# Reading a Nanobody Interface on a Bacterial DUF861 Protein

The target is a bacterial DUF861 domain-containing protein, and the sequence used here may represent a single domain of it. The site consists of β-strands and nearby loops, with a mixture of hydrophobic, polar and charged side chains.

Target sequence: MTNLLPHPAPCTATIDAFRPKATSITGNDQTEASVSLWEDADDSASTGIWECTPGRFTTFRENSTETCFILAGRVTLHSDNGEKHTFAAGDMFTLPMGWRGSWEVHETVRKVYFIAKGNSAA

The binder is a nanobody of 118 residues, which meets the site with its three complementarity-determining loops (CDR1, CDR2 and CDR3) and part of its framework.

Starting nanobody: EVQLVESGGRLVRTGGSLRLSCAASGSTSRLFRVGWFRQAPGKEREVVALIGLRSGRTWHADFVKGRFTISRDNAKNTVYLQMNSLKPEDTAVYYCAAAGFSGLFDYWGQGTQVTVSS

The two are predicted to dock like this:
């Protein structure tokens, strides 16, 4: 029998085991942690909670799309094409497959994320 | 379980070249990104270059642009770092690391020492 999977209280759920953000370009004092709430058996999709402390880190969406809902904090996303956007609690955004840039975290950010494998045919 | 093994670090003169290898084994189908990182004595570890295992897209830190190139050979489950025009400040232990679907770099190699003499 297939059951629904509740994920209660993501704003206040405990996240621990913070570690240095490996791709930080501002230093090892930027840290991150996450809790995976659900992963597809084929590693095609996942949902979780993530936190990251102030600093800037580089990243790119390899072959997946990521939708983020910001629960707390403030962050500016810098796209490599020169665009930038700032998000805070209550904001939501999608990083499509192929996006690349950096995240500039101003205040410790917490998000709920949904990541899905992209289809390269598009 | 994923295991990463670096090789290729050695002593080289300023201006020289070196290629590092990162061989992956185990459950490698779960890996999406690989990076090269380095840590010099008394300094913080820093990201050098990143590659997406599916797309081949790369990113290189500004301090190595034009000198270092990350690449991959998916048939061998191996990622490379070609290092050209080496400088004494490139002296460090170089680590490869891999991230799965979550984006967290959970898998780290043991490191390989690169030493650049004047």

Residues are numbered sequentially along each chain, without an antibody numbering scheme. Every structure and every effect on binding described here is computed from a model of the complex, and none is measured. Each variant is made from, and compared with, the baseline, meaning the best design so far.

## 1. G52F

The binder's G52, in CDR2, only grazes the target's F60 and E62. What happens when G52F puts an aromatic ring there?

Prediction: The effect is strongly negative, and the nanobody can no longer be placed on the target with confidence. Sparse contact need not mean spare room, and glycine probably lets this loop lie close to the target strand.

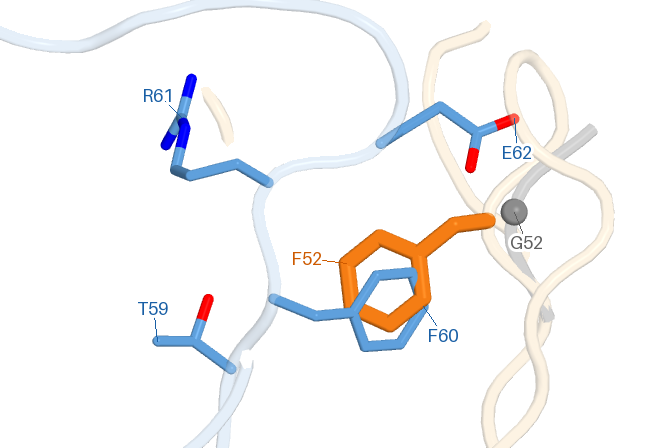
G52F is laid onto the baseline pose near target T59, F60, R61 and E62, with the old side chain gray, the new one orange and target residues blue. Throughout, dashed lines are the polar contacts of just the one model drawn; the description keeps to bonds found in a majority of the models.

## 2. F101S

In CDR3, the binder's F101 rests against target S44, A45, S46, I115, A116 and K117. How does the small, polar side chain of F101S fare?

Prediction: This variant is a far poorer predicted binder, with no reliable binding geometry. Serine presumably covers too little of the broad surface that the ring spans.

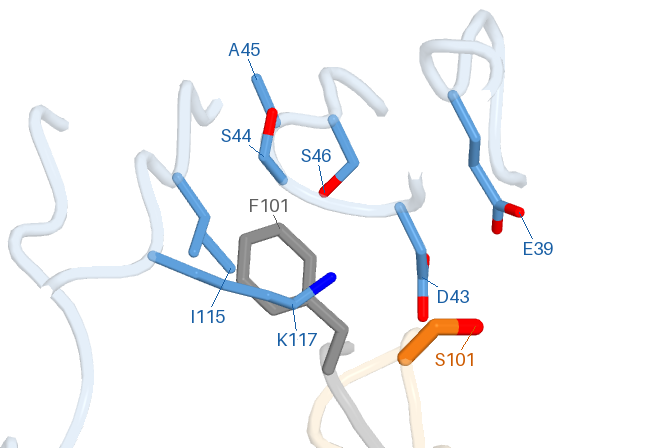
F101S is shown with target E39, D43, S44, A45, S46, I115 and K117.

## 3. D106E

The binder's D106, also in CDR3, forms a salt bridge with R19 in a target loop. D106E keeps the charge and adds a methylene group. What does the extra reach do?

Prediction: The substitution is expected to diminish binding sharply, and the modelled complex becomes uncertain. Charge alone seems insufficient, and the salt bridge or the loop's shape may depend on the shorter aspartate.

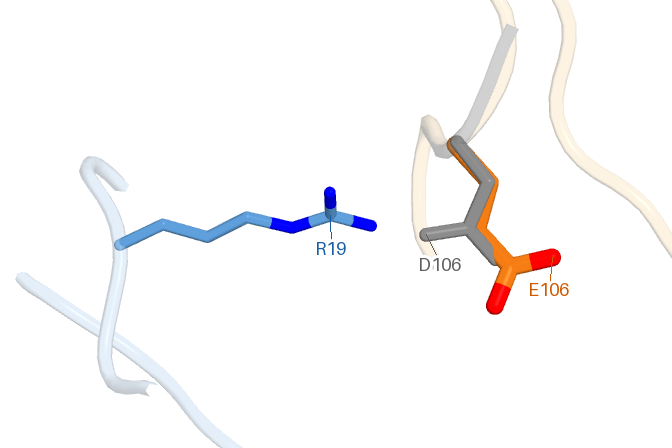
D106E is shown with target R19.

## 4. L50F

The binder's L50, in CDR2, lies against target T23 and F60. How does a larger hydrophobic side chain, L50F, suit these neighbors?

Prediction: The variant is far inferior by the score and yields no trustworthy arrangement of the two proteins. Aromatic rings can pack well together, but a rigid ring here probably crowds a space that leucine already fills.

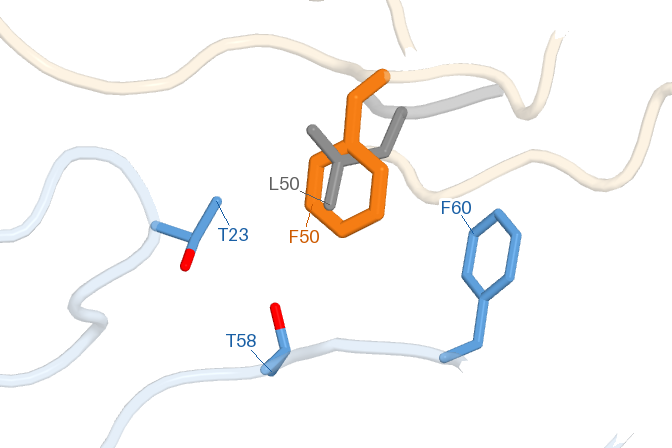
L50F is shown with target T23, T58 and F60.

## 5. R30G

In CDR1, the binder's R30 makes salt bridges with target E39 and D43. What follows when R30G exchanges that side chain for backbone flexibility?

Prediction: Modelled binding falls steeply, and the nanobody's placement is uncertain. Losing a positive charge beside this acidic patch is a plausible cause, although glycine may also loosen the loop. The starting design is still the baseline.

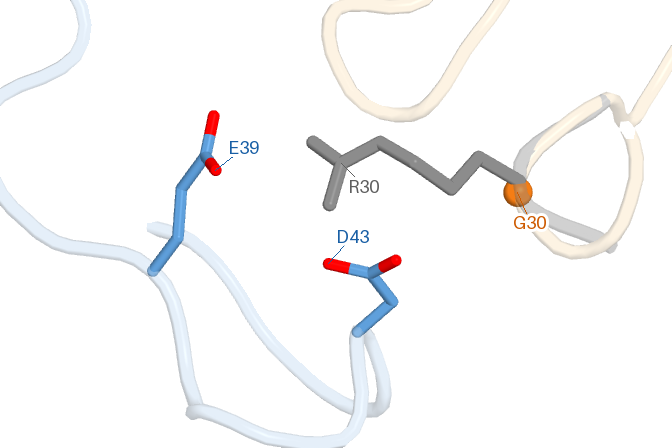
R30G is laid onto the baseline pose beside target E39 and D43.

## 6. F32L

The binder's F32, in CDR1, leans on target N63 and K117. What is the effect of F32L, which replaces the ring with a smaller, branched side chain?

Prediction: The effect is strongly positive, and F32L enters the baseline. L32 now touches target E62, as does the binder's R33, and the binder's R54 is no longer near the like charge of target K117. In exchange, R33 loses its hydrogen bond to the backbone of target F60, and the binder's F101 loses contact with target S46. Leucine may allow CDR1 and CDR2 to settle more comfortably around E62.

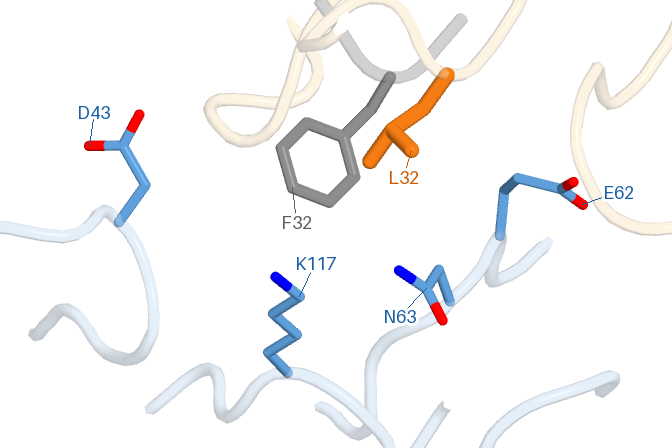
F32L is shown with target D43, E62, N63 and K117.

## 7. L32Y

The binder's L32 sits against target E62. How does L32Y, with a ring that can also form a hydrogen bond, compare?

Prediction: Tyrosine makes a much poorer predicted binder, so leucine stays. Y32 touches target N63 and hydrogen-bonds to K117, but neither it nor the binder's R33 packs against E62. Both aromatic residues tried here contact N63 and K117, which suggests that a ring favors a less suitable arrangement, even with an added hydrogen bond.

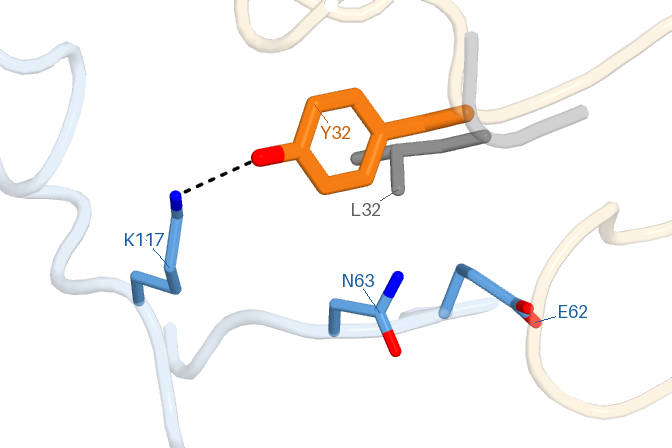
L32Y is shown with target E62, N63 and K117.

## 8. S55N

The binder's S55, in CDR2, hydrogen-bonds to target E62 through both its backbone and its hydroxyl. What happens when S55N offers an amide instead?

Prediction: The substitution is expected to diminish binding greatly, and no dependable complex emerges. The backbone of binder residues 53 to 55 cradles E62, and asparagine is probably the wrong length and shape to complete that cradle.

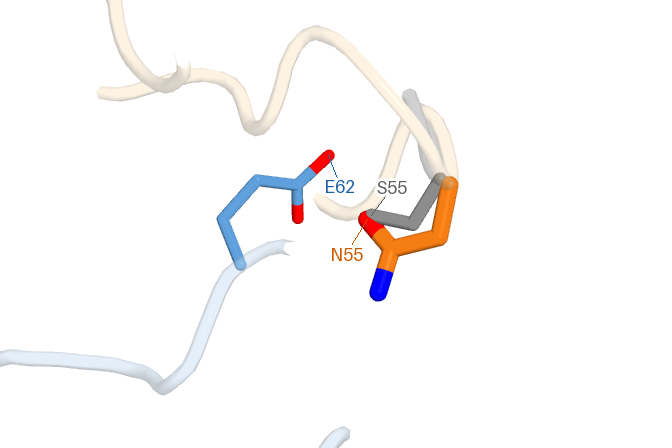
S55N is laid onto the baseline pose beside target E62.

## 9. S55T

S55T retains the hydroxyl with which the binder's S55 bonds to target E62, and adds a methyl group. Does that methyl matter?

Prediction: By the score, this variant is far inferior, and serine is kept. T55 preserves the hydrogen bonds and also packs against E62, while binder F101 and L104 gain contacts with target S46 and E32, respectively. However, binder L32 and R33 lose their packing against E62. The methyl may displace them, so both substitutions at this position point to limited room.

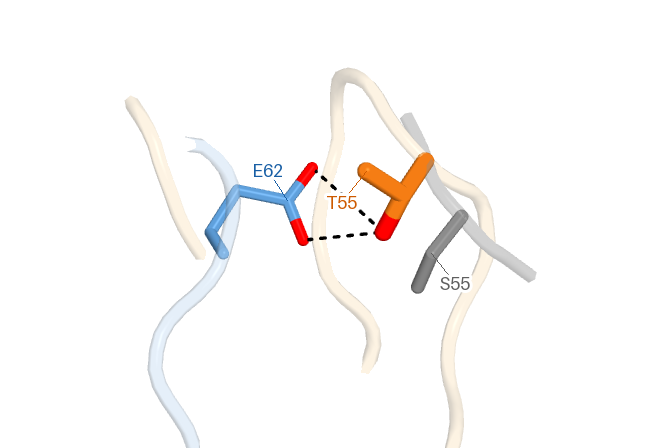
S55T is shown with target E62.

## 10. S102K

The binder's S102, in CDR3, has no consistent contact with the target. What does a long, positively charged side chain do in S102K?

Prediction: Lysine is predicted to boost binding, and S102K joins F32L in the baseline. K102 forms a salt bridge with target E39 and lies against S46, which the binder's F101 also touches again. The likely reason is that lysine has the length and charge to engage an acidic residue beyond serine's reach.

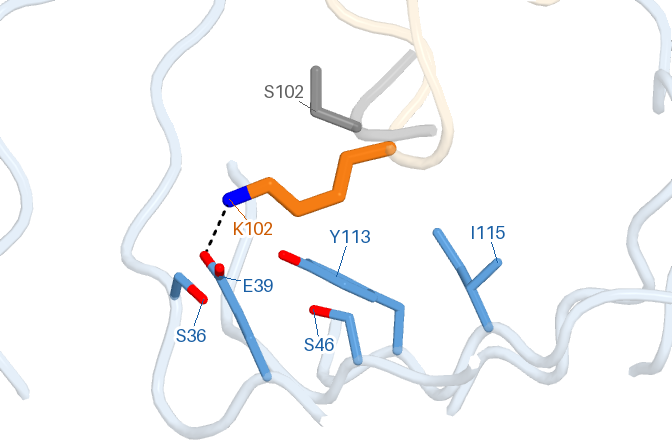
S102K is shown with target S36, E39, S46, Y113 and I115.

## 11. F101N

The binder's F101 now covers target D43 through S46 and I115 through K117. This surface is partly polar, so how does the amide of F101N fare?

Prediction: The effect is negative, and the baseline stands. N101 makes a backbone hydrogen bond to target R61, but the ring's packing is gone. The binder's L32 gains contact with target N63. Its neighbor R33 trades packing against target E62 for a hydrogen bond to the backbone of F60, and comes near the like charge of R61. These new contacts apparently cannot make up for the ring.

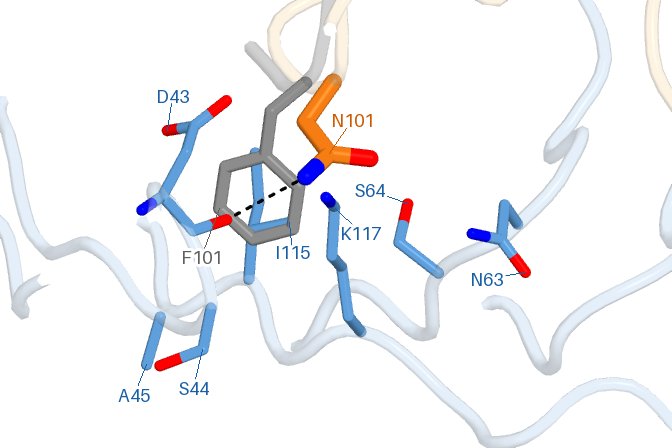
F101N is shown with target D43, S44, A45, N63, S64, I115 and K117.

## 12. G52F

The binder's G52 still makes only glancing contact with target F60 and E62. How does G52F behave with F32L+S102K in place?

Prediction: Once again it gives a far poorer predicted binder whose position on the target is unresolved. The same result in two backgrounds suggests a local constraint, either a lack of space or a backbone shape that needs glycine.

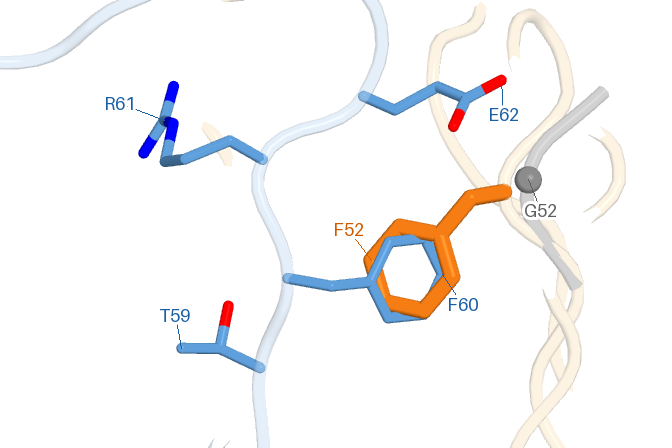
G52F is laid onto the current baseline pose near target T59, F60, R61 and E62.

## 13. R54W

The binder's R54, in CDR2, hydrogen-bonds through its backbone to target E62 and rests against N63. What comes of exchanging its charge for a large ring in R54W?

Prediction: Computed binding is essentially unchanged, and arginine stays. W54 keeps those contacts and adds packing against E62, while the binder's F101 loses touch with target A116. The position may tolerate the substitution because its hydrogen bond comes from the backbone.

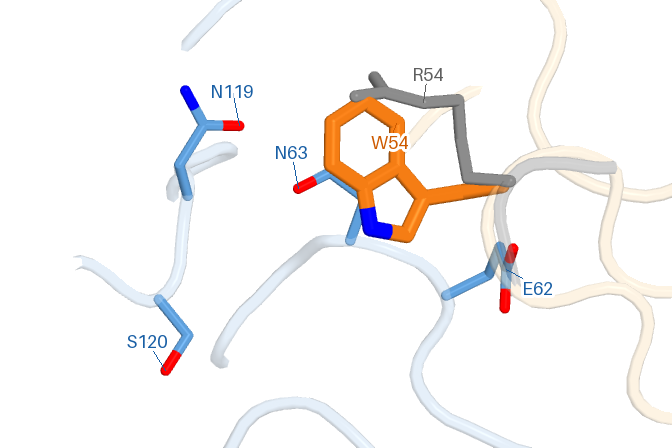
R54W is shown with target E62, N63, N119 and S120.

## 14. F101Q

F101Q puts a longer amide than asparagine where the binder's ring meets target D43 through S46 and I115 through K117. How does that length serve?

Prediction: The effect is strongly negative, leaving no credible docked structure. Like serine and asparagine, glutamine lacks the broad aromatic face that this patch seems to prefer. The contacts do not explain why the penalty is larger than for asparagine.

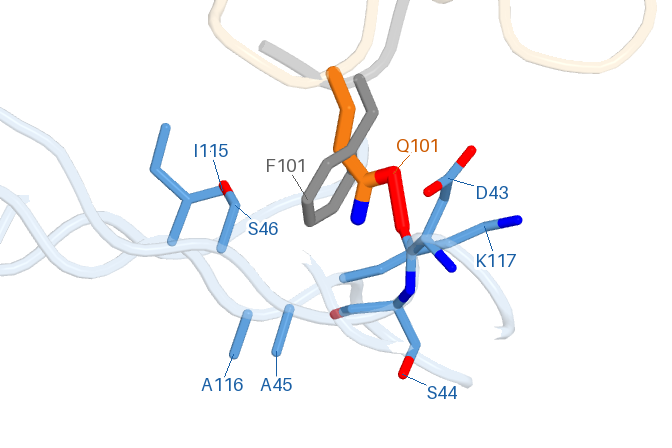
F101Q is shown with target D43, S44, A45, S46, I115, A116 and K117.

## 15. F101Y

Against the same target patch, F101Y adds a hydroxyl to the binder's ring. Does it shift the balance?

Prediction: The variant is about level with the baseline, so phenylalanine remains. Y101 keeps most of the packing and hydrogen-bonds to target S46 and the backbone of A45, while its own backbone bonds to R61 and S64. Binder L32 and K102 gain contacts with target N63 and I115, respectively. The ring appears to be what matters, and the new hydrogen bonds may only repay the cost of removing polar groups from water.

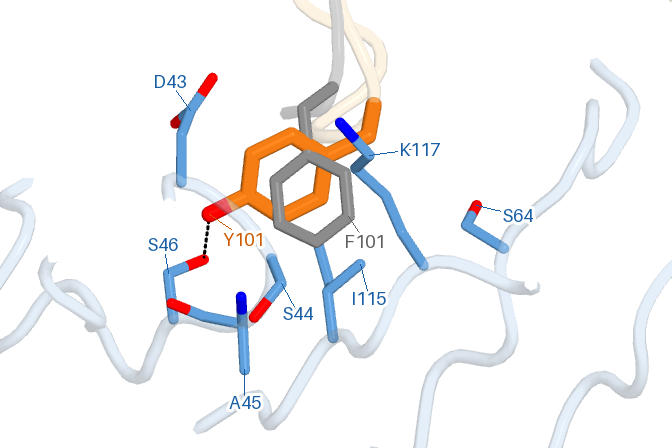
F101Y is shown with target D43, S44, A45, S46, S64, I115 and K117.

## 16. R57Y

The binder's R57, in CDR2, hydrogen-bonds to the backbone of target G98. What happens when R57Y replaces this flexible, charged side chain with a phenol ring?

Prediction: The variant is superior by the score, and R57Y is carried forward. Y57 gives up the G98 bond, packs against target F60 and R100, and hydrogen-bonds to D80. Tyrosine probably suits this spot because both its ring and its hydroxyl find partners. Removing a positive charge near R100 may also help.

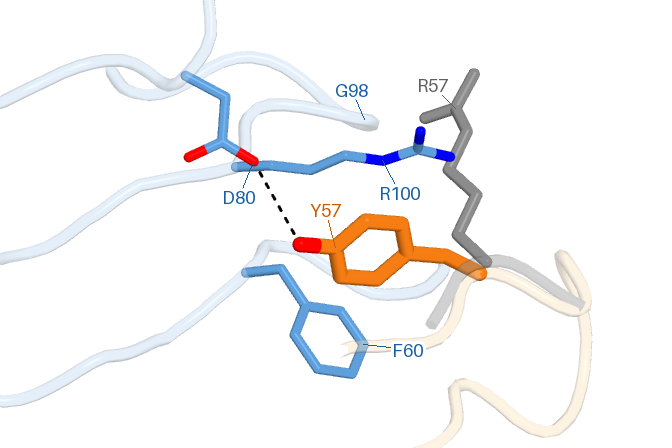
R57Y is shown with target F60, D80, G98 and R100.

## What this target wants from a binder

The best design of the series carries F32L+S102K+R57Y. It is a far better predicted binder than the starting nanobody, and its interface is modelled with confidence.

Final nanobody: EVQLVESGGRLVRTGGSLRLSCAASGSTSRLLRVGWFRQAPGKEREVVALIGLRSGYTWHADFVKGRFTISRDNAKNTVYLQMNSLKPEDTAVYYCAAAGFKGLFDYWGQGTQVTVSS

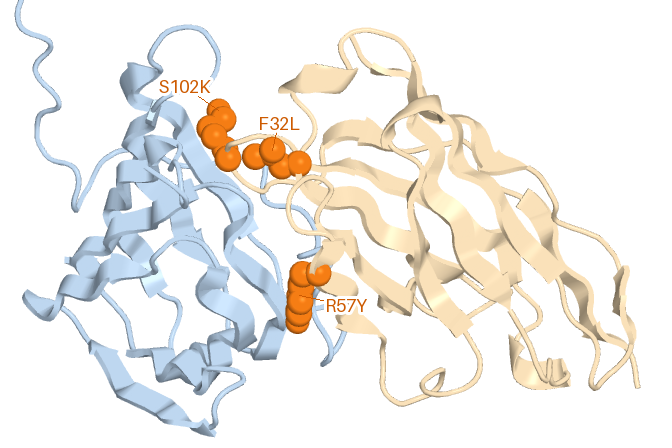
The whole final complex is shown with the target pale blue, the binder pale orange and the side chains of F32L+S102K+R57Y as orange spheres.

The predictions favor a close fit around target E62, which is held by the backbone of binder residues 53 to 55 and the hydroxyl of S55, with L32 and R33 alongside. Near target F60, they favor leucine at binder position 50, glycine at 52 and tyrosine at 57. Position 54 accepts either arginine or tryptophan.

In CDR3, they favor phenylalanine or tyrosine at 101 to cover the patch around target A45 and I115, lysine at 102 to reach target E39, and aspartate at 106 to pair with target R19. Binder F37, V47, W59, F105 and W108 supply further packing around target A22, T23 and I25, though no variant tests them. Binder R30 is preferred over glycine in the starting design, but it is not among the final contacts, so its role there is uncertain.

The predictions argue against aromatic rings at binder positions 32, 50 and 52, extra bulk at 55, a longer acid at 106 and nonaromatic polar residues at 101. An added hydrogen bond or contact is expected to help most when the packing around target E62 and the binder's ring at 101 stays intact.